# Replacements in a helical minibinder against an AsnC family regulator

The site on this bacterial AsnC family transcriptional regulator posed a problem of mixed chemistry. A target helix presented A49, L53 and Y57 among the charges of E50, D58 and R61. Nearby, a strand carrying H70, M72 and F73 ran into a loop with L75, E76 and V77. A binder had to cover the greasy side chains without stranding the polar groups between them.

Target sequence: MATAMVLVTADPGKDRKVAQELKKIKGIEGVCLVSGLYDVVATVRGGSAEDILGTVYDKIRALPGVRGSHTMFCLEV

The starting design, a 68-residue minibinder, was: SGPSPEELLEMIREVEENFEEQHPALERKLIEMGVSPEERERLLREHRDIFEIERSYLERKLEAAEAQ

Every structure and outcome here is a computational prediction, and none comes from an assay. Each variant was made from, and compared with, the best design so far. Replacements always refer to the binder.

## N18S and E54Y

N18S with E54Y gave a worse predicted binder. Binder N18 had packed and hydrogen-bonded against target H70, which the shorter serine no longer held. Binder Y54 kept the glutamate's contacts with target L53 and Y57, hydrogen bond included, and added T71 and F73. Elsewhere, binder Y57 lost its hydrogen bond to target D58. The cost could not be assigned to either replacement alone.

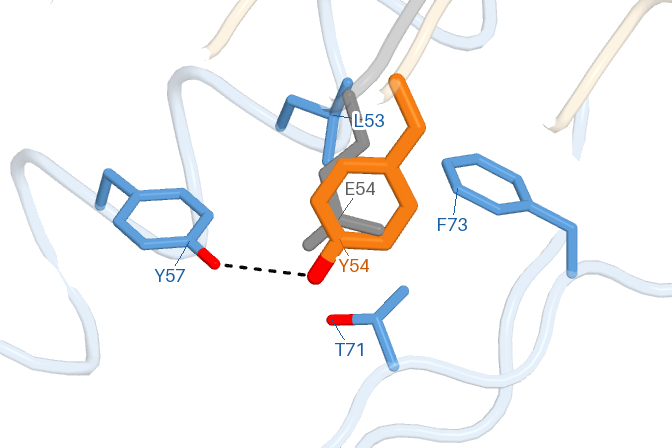
E54Y near target L53, Y57, T71 and F73, with the old side chain in gray, the new one in orange and target residues in blue. Dashes in these pictures mark polar contacts in a single prediction; the description keeps to bonds found in a majority of the models.

## E54F

One would expect the E54F variant to bind far more weakly than the starting design. No reliable bound arrangement emerged. Binder E54 had lain against target L53 and Y57 and hydrogen-bonded to the tyrosine. Phenylalanine cannot make that bond, which may have been part of the trouble.

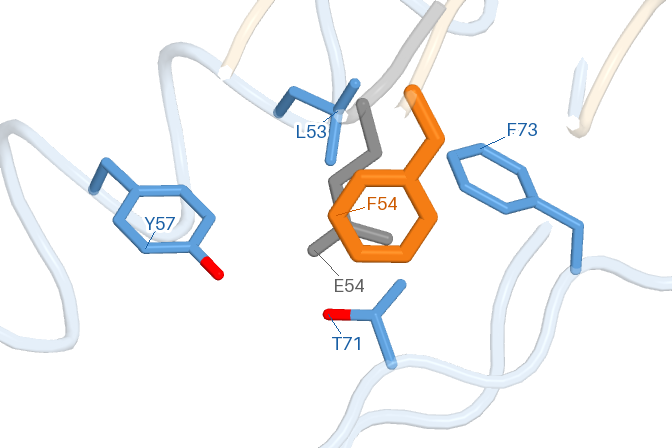
E54F with target L53, Y57, T71 and F73.

## I50V and Y57L

The predicted change in binding for I50V with Y57L was an increase. Binder V50 still touched target F73, and binder L57 still covered target L53 and Y57, though the hydrogen bond to D58 was gone. Binder L26 now reached target L75, and binder I53 met target E50 and L53. The smaller side chains may have let the helices settle closer. Both replacements were carried forward.

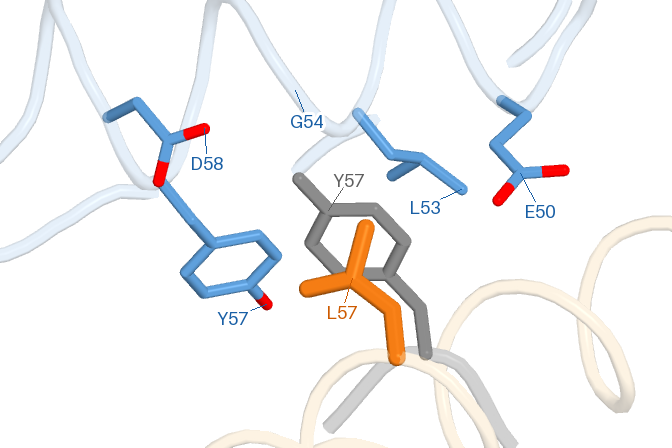
Y57L among target E50, L53, G54, Y57 and D58.

## L43V and V50Y

L43V and V50Y together were predicted to leave the binder better able to bind. Position 43 moved from target V77 to L75. Where valine had touched only target F73, binder Y50 spanned A49, F73 and L75. Binder H47 also reached target L75, while binder I53 traded target L53 for A49. Fuller coverage of this nonpolar patch plausibly helped, and the pair entered the best design so far.

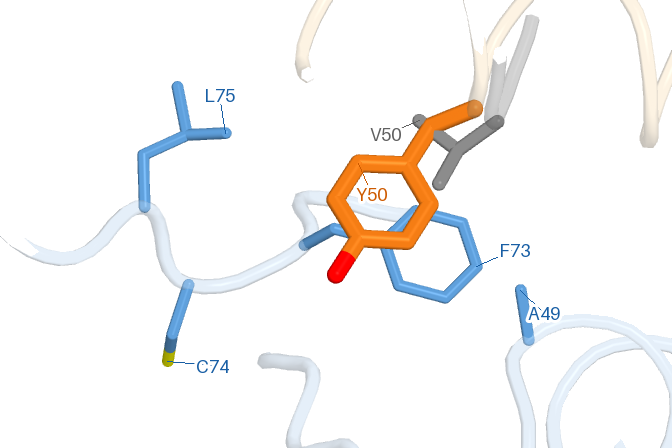
V50Y beside target A49, F73, C74 and L75.

## L57Y

Once L57Y was in the sequence, predicted affinity was about unchanged. The tyrosine covered target L53 and Y57 as leucine had, and restored the hydrogen bond to target D58. That bond apparently offered little net benefit, perhaps because water can satisfy the same groups. Leucine stayed.

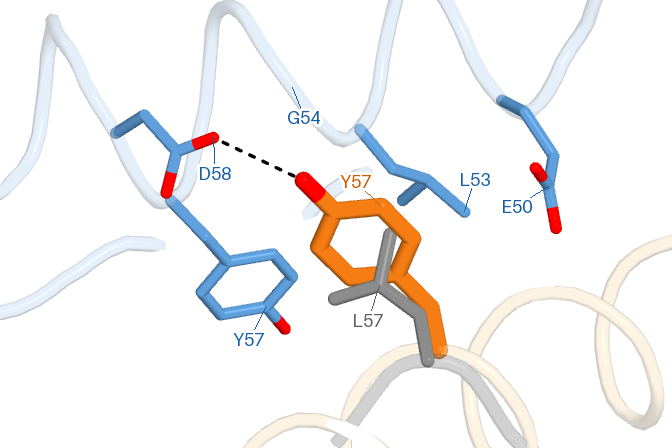
L57Y among target E50, L53, G54, Y57 and D58.

## L26K and I53K

L26K with I53K made a far worse binder in the prediction. Binder K26 remained against target L75, but binder V43 and H47 lost hold of it. Binder K53 gave up target A49 and touched E50 without forming a salt bridge. Placing charges beside nonpolar surface probably carried a cost in lost hydration, though neither lysine was tried alone.

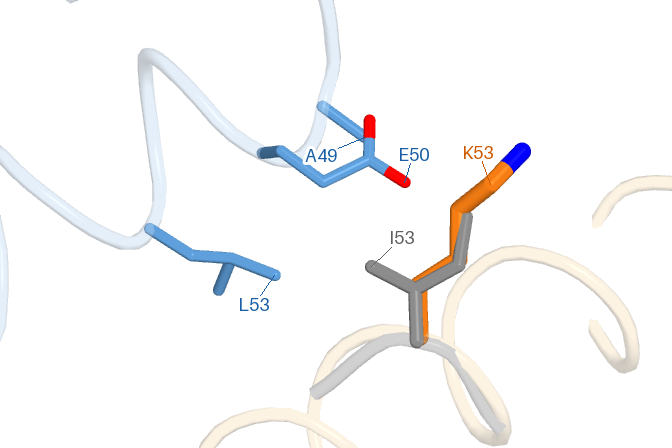
I53K next to target A49, E50 and L53.

## E54K

The E54K variant would be expected to bind far more weakly than the best design so far. The model could not place it on the target with confidence. Lysine reversed the charge and could not accept a hydrogen bond from target Y57, so a long polar side chain was apparently not enough.

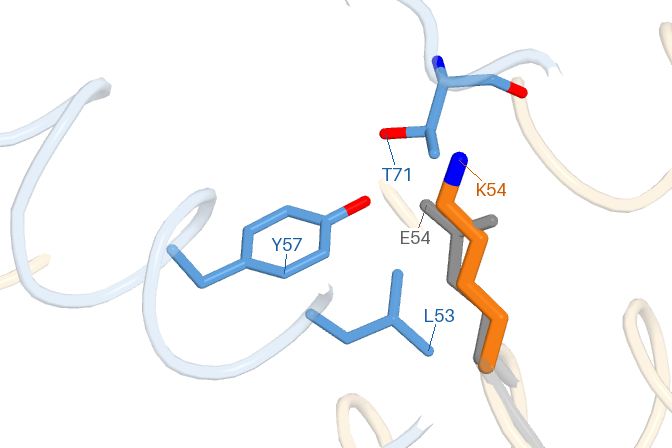
E54K, with the variant laid onto the earlier design's pose, near target L53, Y57 and T71.

## Y50M

For Y50M, the computed change in binding was a decrease. Methionine kept target F73 and L75 but missed A49. Binder I53 also lost target A49, and binder L26 slipped off target L75. A flexible chain may have supported the surrounding packing less well than the ring.

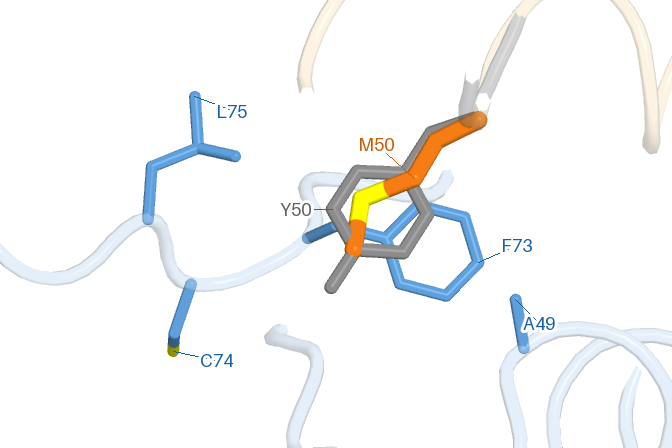
Y50M beside target A49, F73, C74 and L75.

## Y50I

Y50I was predicted to leave the binder about as able to bind as before, and it was not adopted. Isoleucine touched only target F73, giving up A49 and L75. However, binder I53 shifted from target A49 to L53, and binder R60 formed a salt bridge with target E50. These gains may have compensated. Isoleucine fared better than methionine while reaching less of the target, so coverage alone did not explain this position.

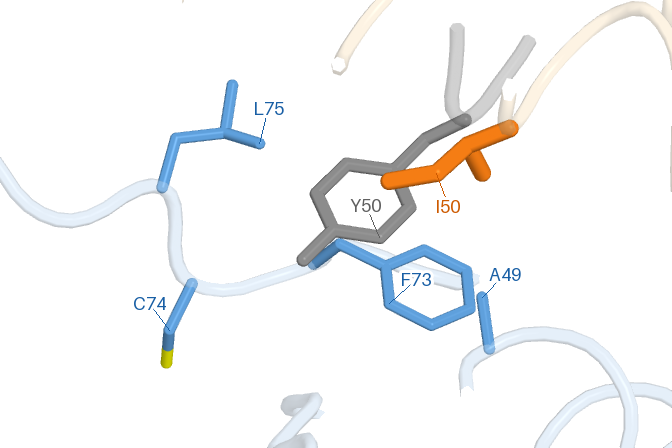
Y50I beside target A49, F73, C74 and L75.

## N18F

With N18F in place, predicted affinity was higher. The asparagine's hydrogen bond to target H70 disappeared, but the phenylalanine lay against both H70 and M72. Binder E14 also gained a salt bridge with target R61. A broad ring seemed to suit the histidine and methionine surface better than a small amide did. N18F was carried forward.

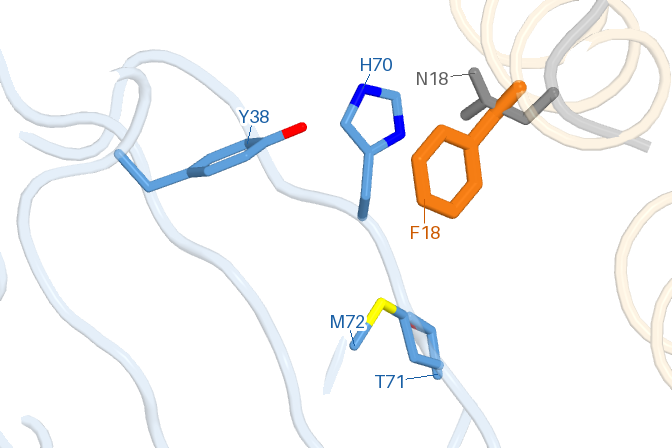
N18F near target Y38, H70, T71 and M72.

## E46A and E54S

E46A with E54S yielded a far worse predicted binder, with no dependable docking. Binder E46 had rested on target L75, and binder E54 on target L53 and Y57. Both new side chains were probably too short to maintain those contacts, but their separate effects remained unknown.

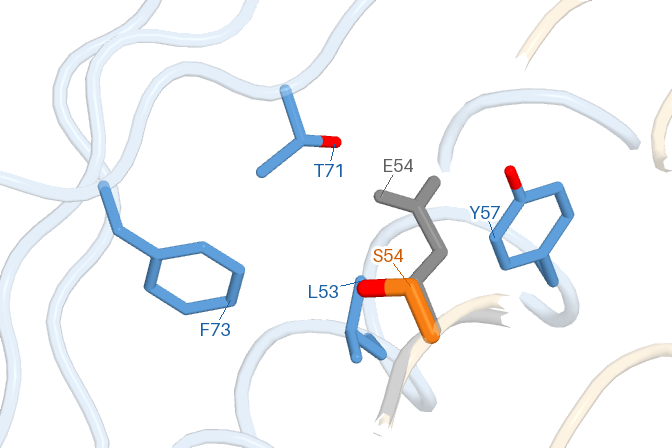
E54S, with the variant superposed on the earlier design's pose, near target L53, Y57, T71 and F73.

## F18I and I53F

One would expect the variant with F18I and I53F to bind far more weakly. Binder I18 kept target H70 but lost M72, and the salt bridge from binder E14 to target R61 went too. Binder F53 touched target A49 and E50, just as isoleucine had. The visible losses lay around position 18, although an awkward fit of the larger residue at 53 could also have contributed.

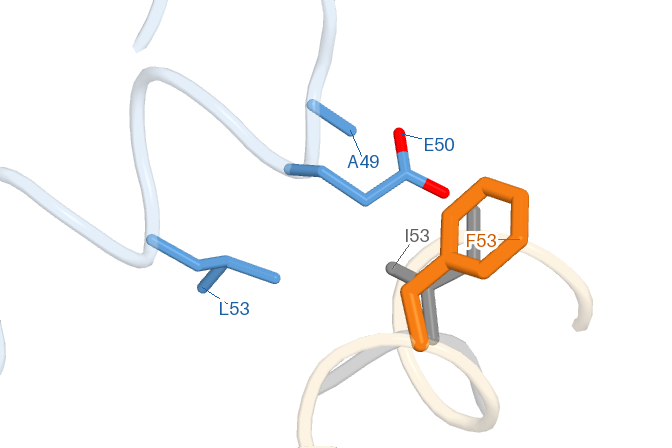
I53F next to target A49, E50 and L53.

## L57Y in the F18 background

The predicted change in binding for L57Y was again negligible. Tyrosine covered the same target L53 and Y57 as leucine, this time without bonding to D58, and binder E46 gained a hydrogen bond to the backbone of target E76. The shared nonpolar contact seemed to matter more than the hydroxyl. Leucine was retained.

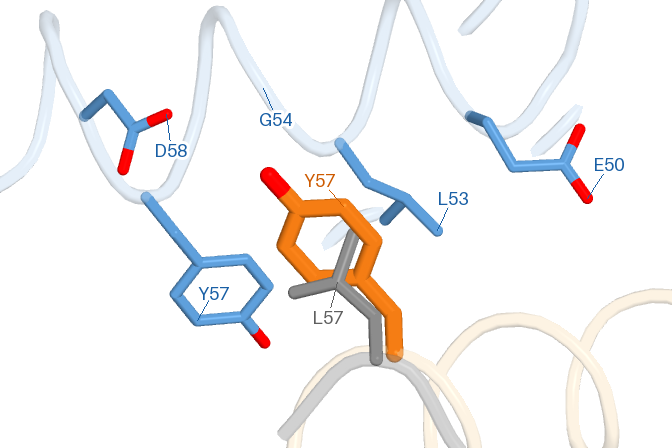
L57Y in the F18 background, among target E50, L53, G54, Y57 and D58.

## V43L and E54Y

V43L and E54Y were predicted to leave the binder far less able to bind. Binder L43 kept target L75 and added V77. Binder Y54 touched only target L53, losing both the packing and the hydrogen bond with target Y57. That loss made position 54 the likelier cause, though the pair was not separated.

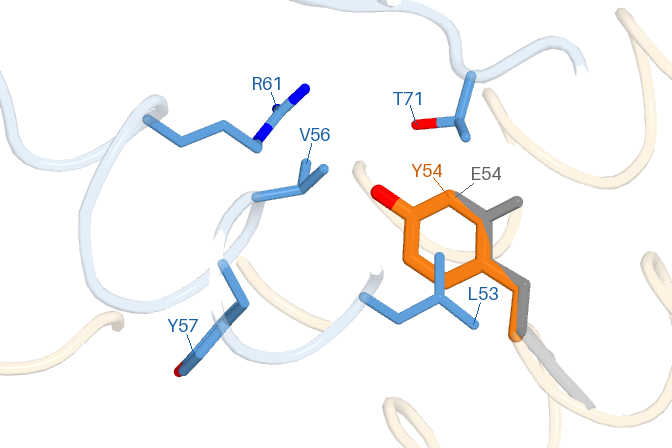
E54Y with target L53, V56, Y57, R61 and T71.

## E41A and I53L

Once E41A and I53L were introduced, computed affinity stayed about the same. Position 41 had no lasting contact with the target before or after. Binder L53 kept target A49 and E50 and added target L53. The exchange of similar aliphatic side chains appeared to be tolerated, but neither replacement was kept.

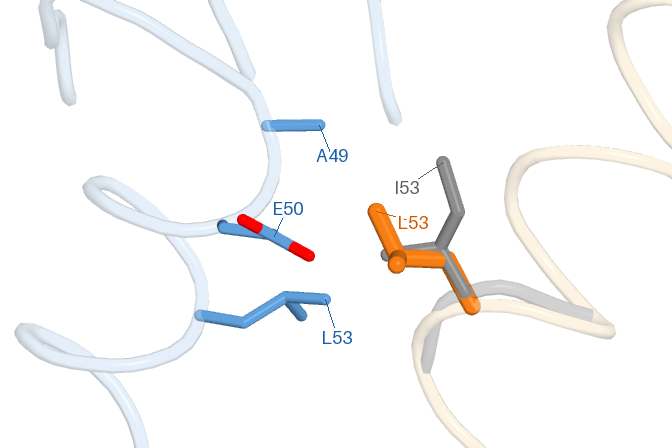
I53L next to target A49, E50 and L53.

## E54L and L57M

E54L with L57M produced a far worse predicted binder. No credible complex was obtained. Both original residues had lain against target L53 and Y57. Leucine at 54 offered nonpolar bulk but no partner for the target tyrosine's hydroxyl, and the result resembled that of the other variants lacking E54. The methionine's share was unresolved.

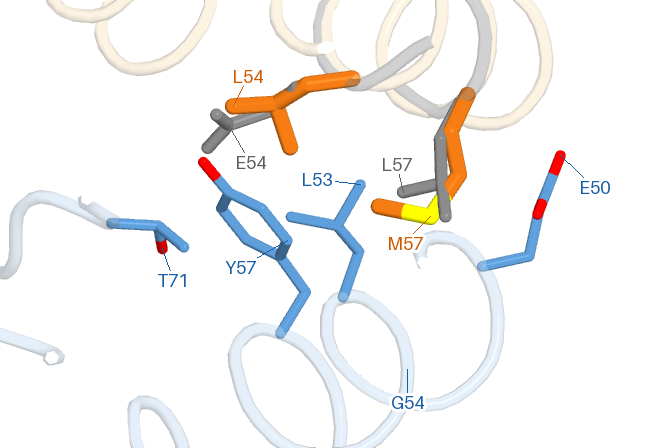
E54L and L57M, with the variant laid onto the earlier design's pose, near target E50, L53, G54, Y57 and T71.

## Y50F and L57M

The variant with Y50F and L57M would be expected to bind about as tightly as the best design so far, which stayed unchanged. Binder F50 preserved the contacts with target A49, F73 and L75, suggesting that the hydroxyl was dispensable. Binder M57 kept target L53 and exchanged Y57 for E50. Its tolerance here pointed to E54L as the main problem in the preceding variant.

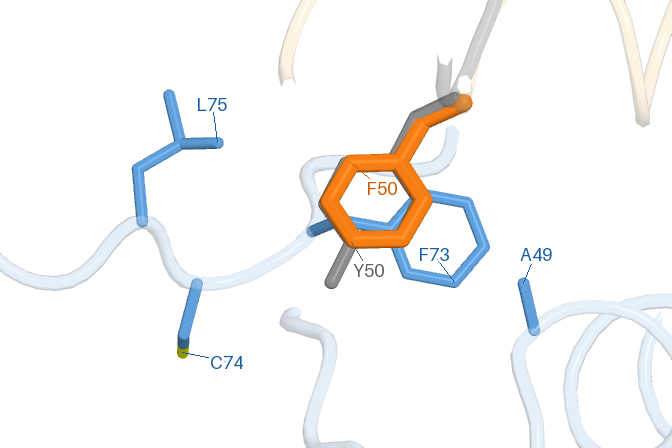
Y50F beside target A49, F73, C74 and L75.

## Y50F and L58P

For Y50F with L58P, the predicted change in binding was a large decrease. Binder F50 again covered target A49, F73 and L75, but binder P58 lost the leucine's contact with target Y57. Binder L26 and I53 also came away from target L75 and A49, respectively. Proline lacks the backbone NH that a helix needs, and since Y50F had been tolerated before, distortion of the second helix was the likely explanation.

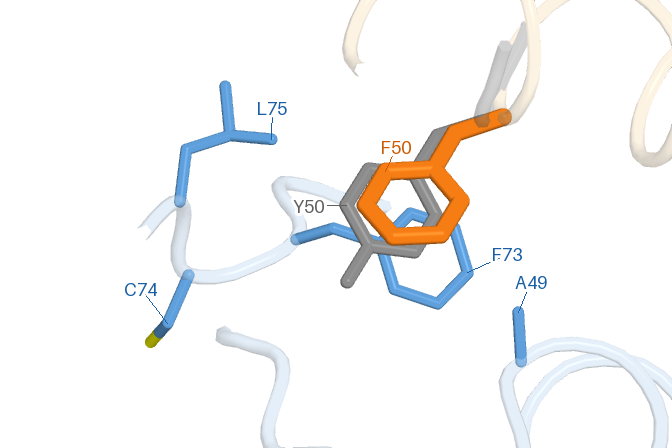
Y50F, from the variant also carrying L58P, beside target A49, F73, C74 and L75.

## E46W

E46W was predicted to leave the binder less able to bind. Tryptophan extended the glutamate's contact with target L75 to F73 and C74. However, binder L26 and H47 lost target L75, and binder R42 lost its hydrogen bond to the backbone of target E76. The bulky ring seemed to win its contacts at its neighbors' expense.

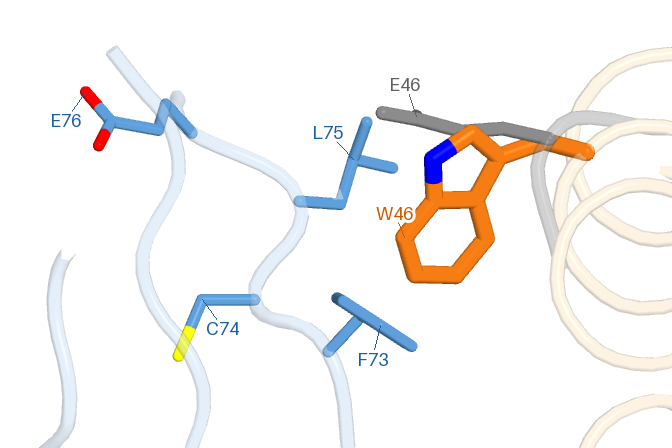
E46W against target F73, C74, L75 and E76.

## The best design and what the target favored

The best design overall came from the N18F variant and differed from the start by N18F, L43V, I50Y and Y57L. It was predicted to bind far better than the starting design, with a confidently modelled interface.

Final sequence: SGPSPEELLEMIREVEEFFEEQHPALERKLIEMGVSPEERERVLREHRDYFEIERSLLERKLEAAEAQ

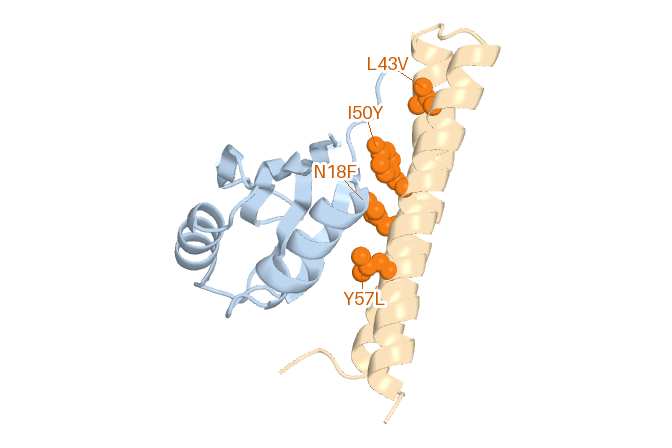
The whole final complex, with the target in pale blue, the binder in pale orange and side chains that differ from the start as orange spheres.

On the target helix, the predictions favored glutamate at binder position 54, lying against target L53 and Y57 and hydrogen-bonding to the latter. Every variant that replaced it fared worse, usually by a large margin. Binder M11, L57 and L58 surrounded the same target tyrosine, with position 57 also accepting tyrosine or methionine. Salt bridges from binder E14 to target R61 and from binder K61 to target D58 flanked this patch.

Along the strand and loop, the predictions favored phenylalanine at binder position 18, over target H70 and M72. Position 50, facing target F73, suited an aromatic ring or isoleucine better than methionine, and position 53 suited isoleucine or leucine near target A49 and E50. Binder L26, V43, E46 and H47 enclosed target L75, while binder R42 held the backbone of target E76.

The predictions argued against replacing E54, placing lysines together at 26 and 53, combining F18I with I53F, putting proline in the second helix, or crowding position 46 with tryptophan. They favored side chains that covered the target's nonpolar surface while leaving their neighbors' contacts intact.